The target, taurine dioxygenase, was represented by this sequence: MLFNDSEYVAEFCEAGVTSFNEFIENYCTHLLDRNMADLRKAGHKIKPGAQMMGADEVVDEYERAKILLNDNAGDEELEESVNKMSDICSTIKKELTHLADAQT

The starting binder was a nanobody with this sequence: QLQLVESGGGLVQAGGSMRLSCAASGTISKSIMGWHRQAPGKQRELVARIVKRFAFYDDSVKGRFTISRDNTKNTVYLQMNSLKVEDTAVYYCAALPLRGGSSTDEYDYWGQGTQVTVSS

The site was a helical surface on which target I24, C28, L32 and V82 formed a hydrophobic patch, bordered by T29 and the acidic E25, D33, D75 and E79. The binder's CDR2 loop covered the patch, while CDR3 lay against target T29 and D33. Residues are numbered sequentially along each chain, not by an antibody scheme. All structures and binding changes described here were computed, not measured.

## Round 1: K52L and R53F

Binder K52 lay against target L32 and formed a salt bridge with D75, while binder R53 paired with target E79. When K52L and R53F were introduced, binding was predicted to weaken, and the starting design remained the running best. The variant could not be placed reliably. Removing positive charge beside an acidic surface may have contributed, but neither substitution was isolated.

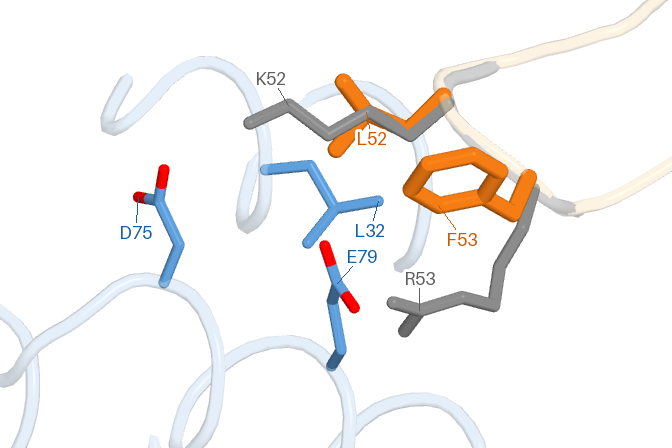
K52L and R53F laid onto the earlier pose near target L32, D75 and E79, with old side chains gray, new ones orange and target residues blue. Throughout, dashed lines are the polar contacts of just the one model drawn; the text goes by what most predictions agree on, which may be fewer bonds.

## Round 2: V51L and G101L

Binder V51 rested on target C28 and L32, whereas binder G101 only grazed target D33 and N35. Swapping in V51L and G101L was expected to leave a weaker binder, and both were dropped. No dependable binding geometry emerged to show which leucine was responsible.

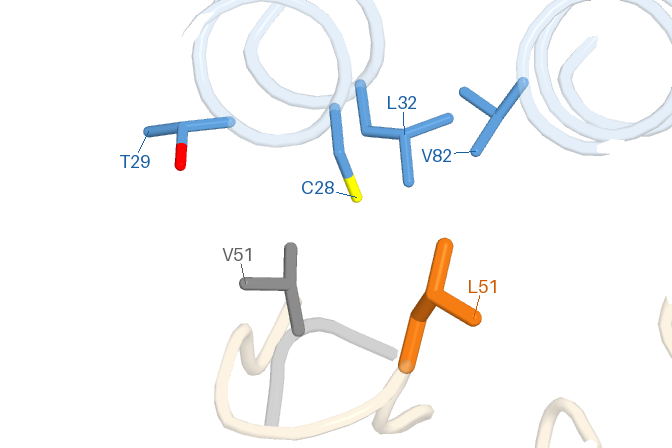
V51L with target C28, T29, L32 and V82.

## Round 3: R49K and G101L

Binder R49 formed a salt bridge with target E25, and binder G101 sat at the interface's edge. Together, R49K and G101L left predicted binding about unchanged, so the running best stood. K49 kept the bridge, packed against target E25 and hydrogen-bonded to T29, while binder L101 made no lasting contact. The substitutions may each have been neutral, or their effects may have cancelled.

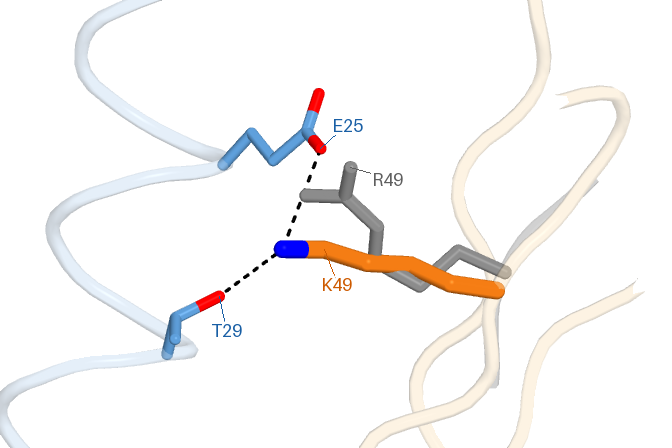
R49K with target E25 and T29.

## Round 4: V51F

V51F put an aromatic ring in place of the valine lying on target C28 and L32. With it introduced, binding was predicted to weaken, and it was not kept. The variant's placement was uncertain, but a plausible inference was that the space against the target helix was too tight for phenylalanine.

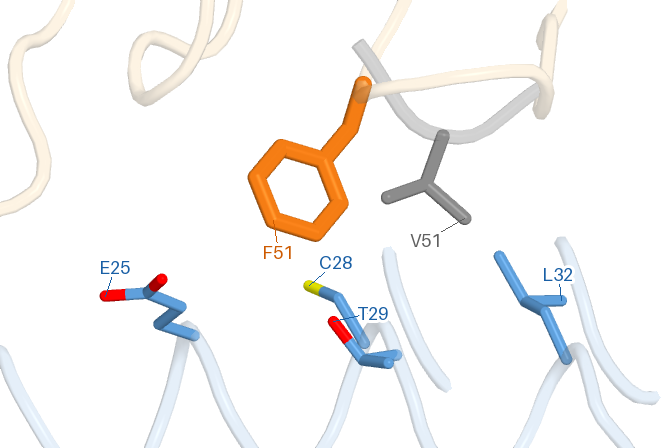
V51F with target E25, C28, T29 and L32.

## Round 5: L98G and R99L

In CDR3, L98 leaned on target D33, and the backbone of binder R99 hydrogen-bonded to the same residue. Swapping in L98G and R99L gave a weaker predicted binder, which was set aside. No trustworthy complex was obtained. Glycine may have removed packing and loosened the loop, although its effect could not be separated from that of R99L.

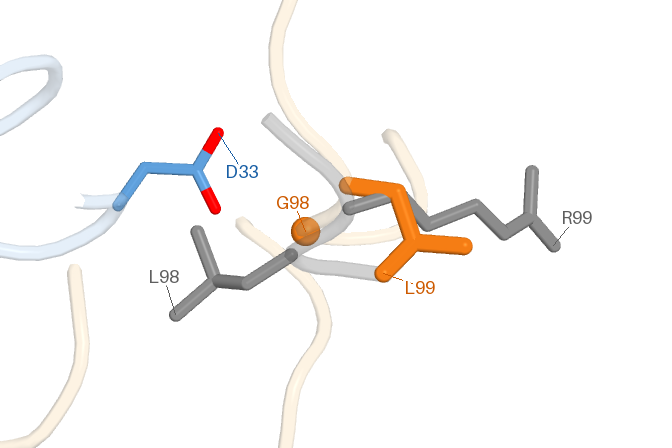
L98G and R99L with target D33.

## Round 6: V51I and L96R

Binder V51 touched target C28 and L32, while L96 in CDR3 had no stable partner on the target. V51I with L96R strengthened predicted binding, and the variant became the running best. I51 packed against target T29 and L32, and binder R96 formed a salt bridge with target D33. Elsewhere, binder R49 gained packing on target E25, and binder T104 lost it on target T29. The gain could have come from the new charge pair, from a slightly larger side chain that retained valine's β-branching, or from both.

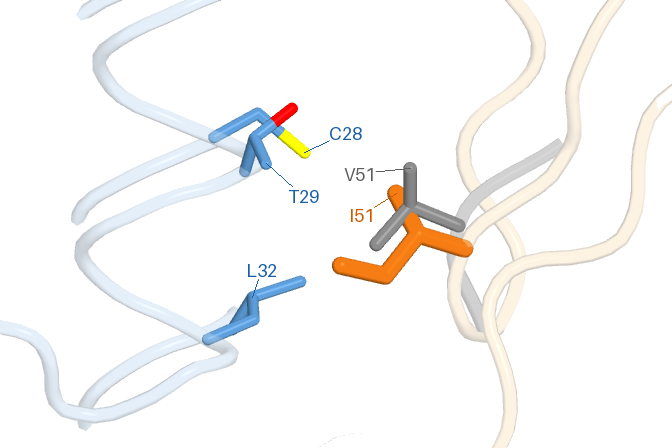
V51I with target C28, T29 and L32.

## Round 7: R49K

Binder R49 now packed against target E25, formed a salt bridge with it and hydrogen-bonded to T29. When R49K was introduced alone, binding was predicted to improve greatly, and it was carried forward. Lysine made the same contacts, and binder R53 lost its packing on target E79, so the contacts did not explain the gain. In round 3, G101L may have masked this benefit, or the benefit may have required the substitutions from round 6.

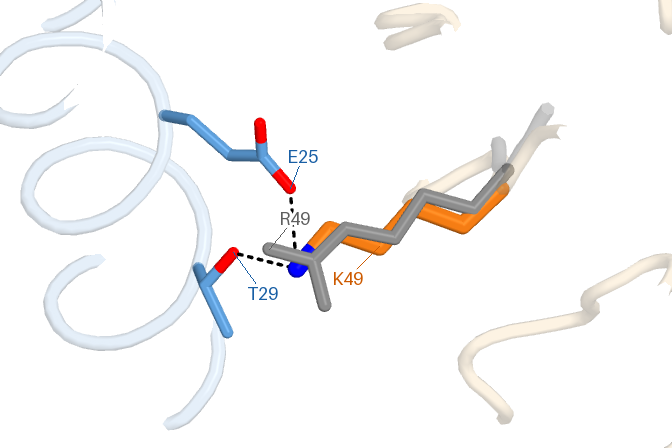
R49K with target E25 and T29.

## Round 8: K49R and Y107F

Binder K49 engaged target E25 and T29, while Y107 in CDR3 made no consistent contact. Swapping in K49R and Y107F was expected to leave a far weaker binder, and neither was retained. R49 touched target T29 but no longer bridged to E25, binder F107 remained unengaged, and binder I51 lost packing that it had made on target C28 in the running best. Given round 7, the return to arginine was the likelier cause.

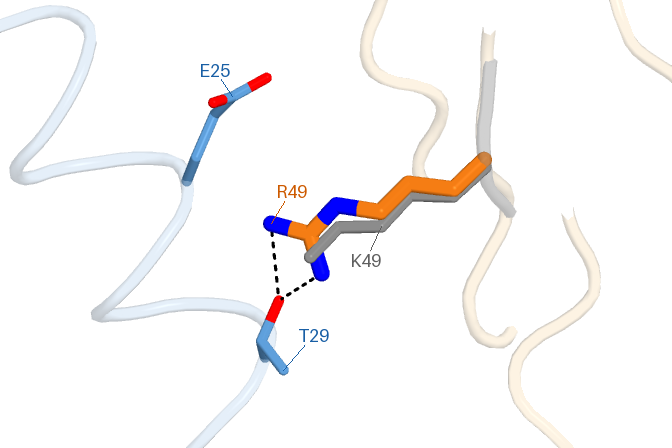
K49R with target E25 and T29.

## Round 9: I32L and G100M

Binder I32 in CDR1 brushed target T29, and G100 in CDR3 hydrogen-bonded through its backbone to target D33. I32L with G100M sharply weakened predicted binding, leaving the running best in place. Binder L32 had no persistent contact, while M100 lay against target R34 without the bonds to D33. The loop may have needed glycine's flexibility, though I32L could also have contributed.

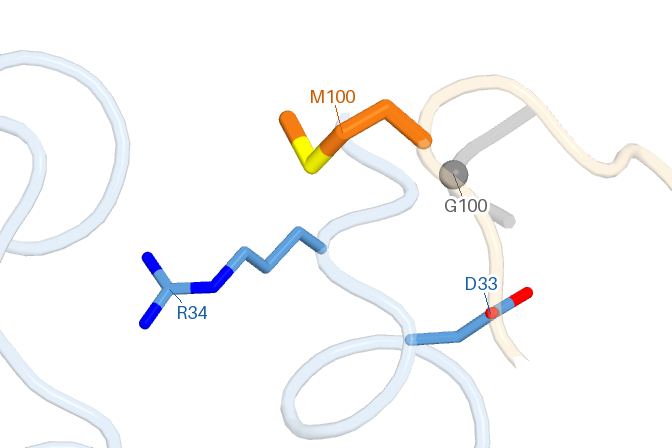
G100M with target D33 and R34.

## Round 10: F56R

Binder F56 in CDR2 lay across target E25 and C28. With F56R introduced, binding was predicted to weaken greatly, and phenylalanine was kept. Arginine reached both residues and added a salt bridge to E25, but binder K49 and I51 lost packing on target E25 and C28, respectively. An extra charge pair apparently could not replace an aromatic ring beside the hydrophobic patch.

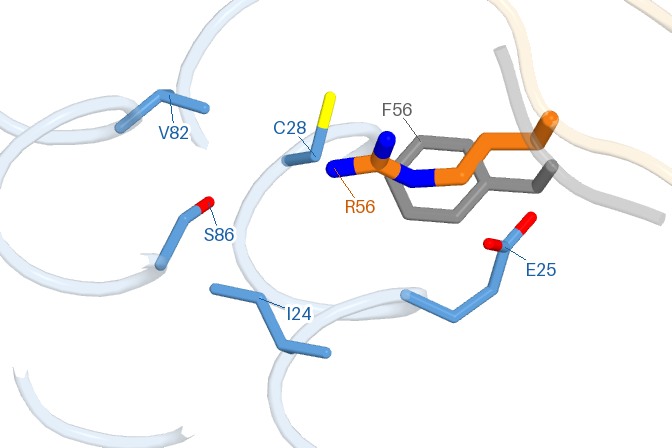
F56R with target I24, E25, C28, V82 and S86.

## Round 11: R53T

Binder R53 formed a salt bridge with target E79. Swapping in R53T was predicted to leave a roughly equal binder, and the running best was unchanged. Threonine made no regular contact, suggesting that the bridge had contributed little, as is common for charge pairs exposed to water.

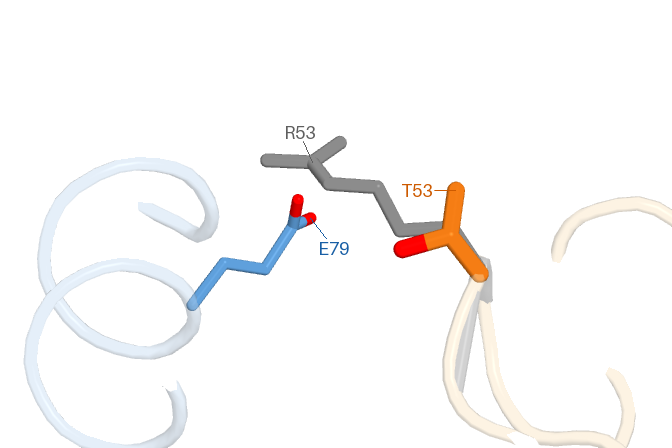
R53T with target E79.

## Round 12: R53Y and G100Y

Binder R53 paired with target E79, and the backbone of binder G100 bonded to target D33. R53Y with G100Y weakened computed binding, and both were discarded. Y53 found no stable partner, Y100 rested on target R34 instead of bonding to D33, and binder K52 gained a salt bridge with target E79. Since position 53 had tolerated threonine, the loss of glycine was the more plausible cause.

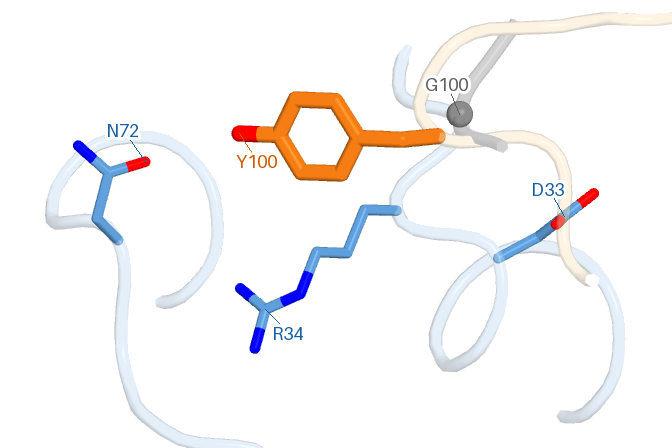
G100Y with target D33, R34 and N72.

## Round 13: I32D and G101L

Binder I32 skimmed target T29, as binder G101 did target D33 and N35. When I32D and G101L were introduced, predicted binding fell steeply, and neither was adopted. Both new residues kept these marginal contacts, but binder K49 lost packing on target E25, as did binder I51 on target C28. Aspartate may have been unfavorable near an acidic surface, or leucine may have constrained CDR3.

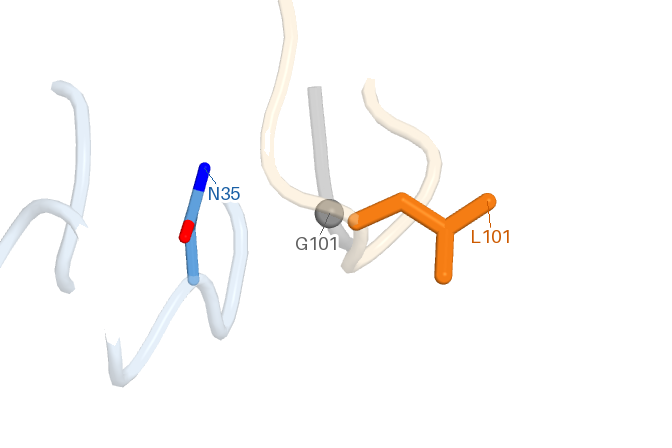
G101L with target N35.

## Round 14: F56D and S102G

Binder F56 covered target E25 and C28, while S102 in CDR3 scarcely reached target N35. Swapping in F56D and S102G gave a much weaker predicted binder, which was not pursued. Its position on the target could not be established. Losing the ring and placing a negative charge beside target E25 offered a likely explanation, although S102G was not tested alone.

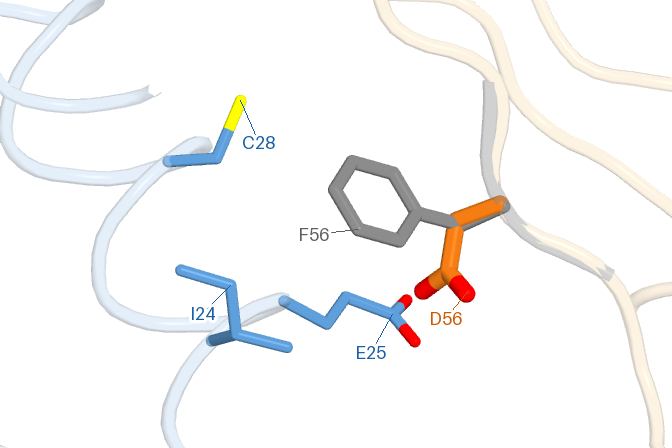
F56D laid onto the earlier pose near target I24, E25 and C28.

## Round 15: F56M

F56M exchanged the ring on target E25 and C28 for a flexible hydrophobic chain. It greatly weakened modelled binding, and F56 stayed. Methionine touched the same residues, but binder I51 and K52 lost packing on target C28 and E79, respectively. Taken with the arginine and aspartate variants, this suggested that the ring's flat, rigid shape mattered beyond hydrophobicity alone.

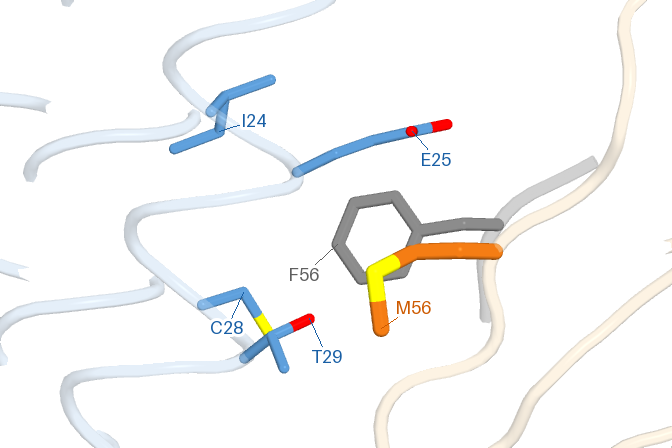
F56M with target I24, E25, C28 and T29.

## Round 16: K52H and R99A

Binder K52 lay against target L32 and E79 and formed a salt bridge with D75, while the backbone of binder R99 bonded to target D33. When K52H and R99A were introduced, binding was predicted to improve greatly, giving a new running best. H52 packed against target L32, D75 and E79 and hydrogen-bonded to E79, and binder A99 preserved the backbone bond. Binder T104 gained packing on target T29 and D33, although binder I51 lost it on target C28 and binder G100 lost its bond to the backbone of target D33. Histidine may have fitted the patch's edge more closely, and alanine may have let CDR3 settle, but neither could be credited separately.

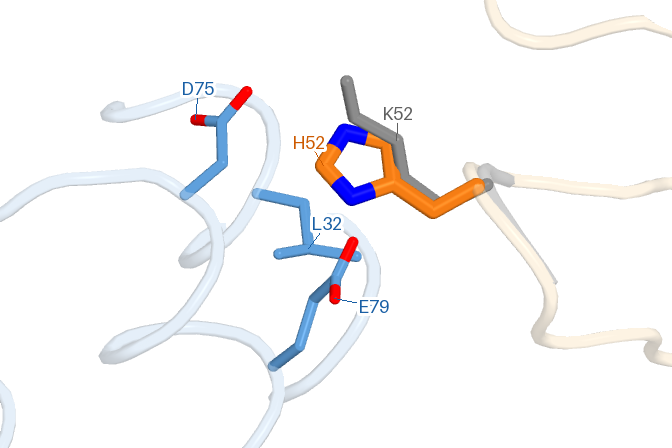
K52H with target L32, D75 and E79.

## The resulting interface

The best design overall carried R49K, V51I, K52H, L96R and R99A, had a confidently modelled interface, and was predicted to bind far better than the start. Its sequence was: QLQLVESGGGLVQAGGSMRLSCAASGTISKSIMGWHRQAPGKQRELVAKIIHRFAFYDDSVKGRFTISRDNTKNTVYLQMNSLKVEDTAVYYCAARPLAGGSSTDEYDYWGQGTQVTVSS

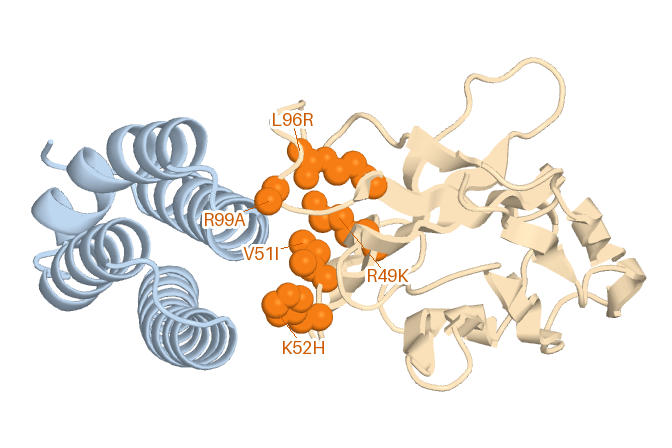
The final complex, with the target pale blue, the binder pale orange and side chains that differ from the start as orange spheres.

The predictions favored a CDR2 that covered the target's hydrophobic patch with a β-branched residue at binder position 51 and aromatic rings at 54 and 56. The evidence was strongest for F56, since F54, which contacted target C28, L32, E79, V82 and N83, was never varied. At the acidic rim, they favored lysine over arginine at binder position 49, facing target E25 and T29. Binder H52 beside target E79 and binder R96 against target D33 were also favored, though only within paired substitutions. CDR3 further engaged target D33 through binder L98, T104 and the backbone at position 99, where alanine sufficed, while the salt bridge from binder R53 appeared dispensable.

The predictions argued against phenylalanine at binder position 51 and against removing the ring at 56. Less directly, the paired substitutions cautioned against leucine at 51 or 52, glycine at 98, bulky residues in place of G100 or G101, and changes to I32.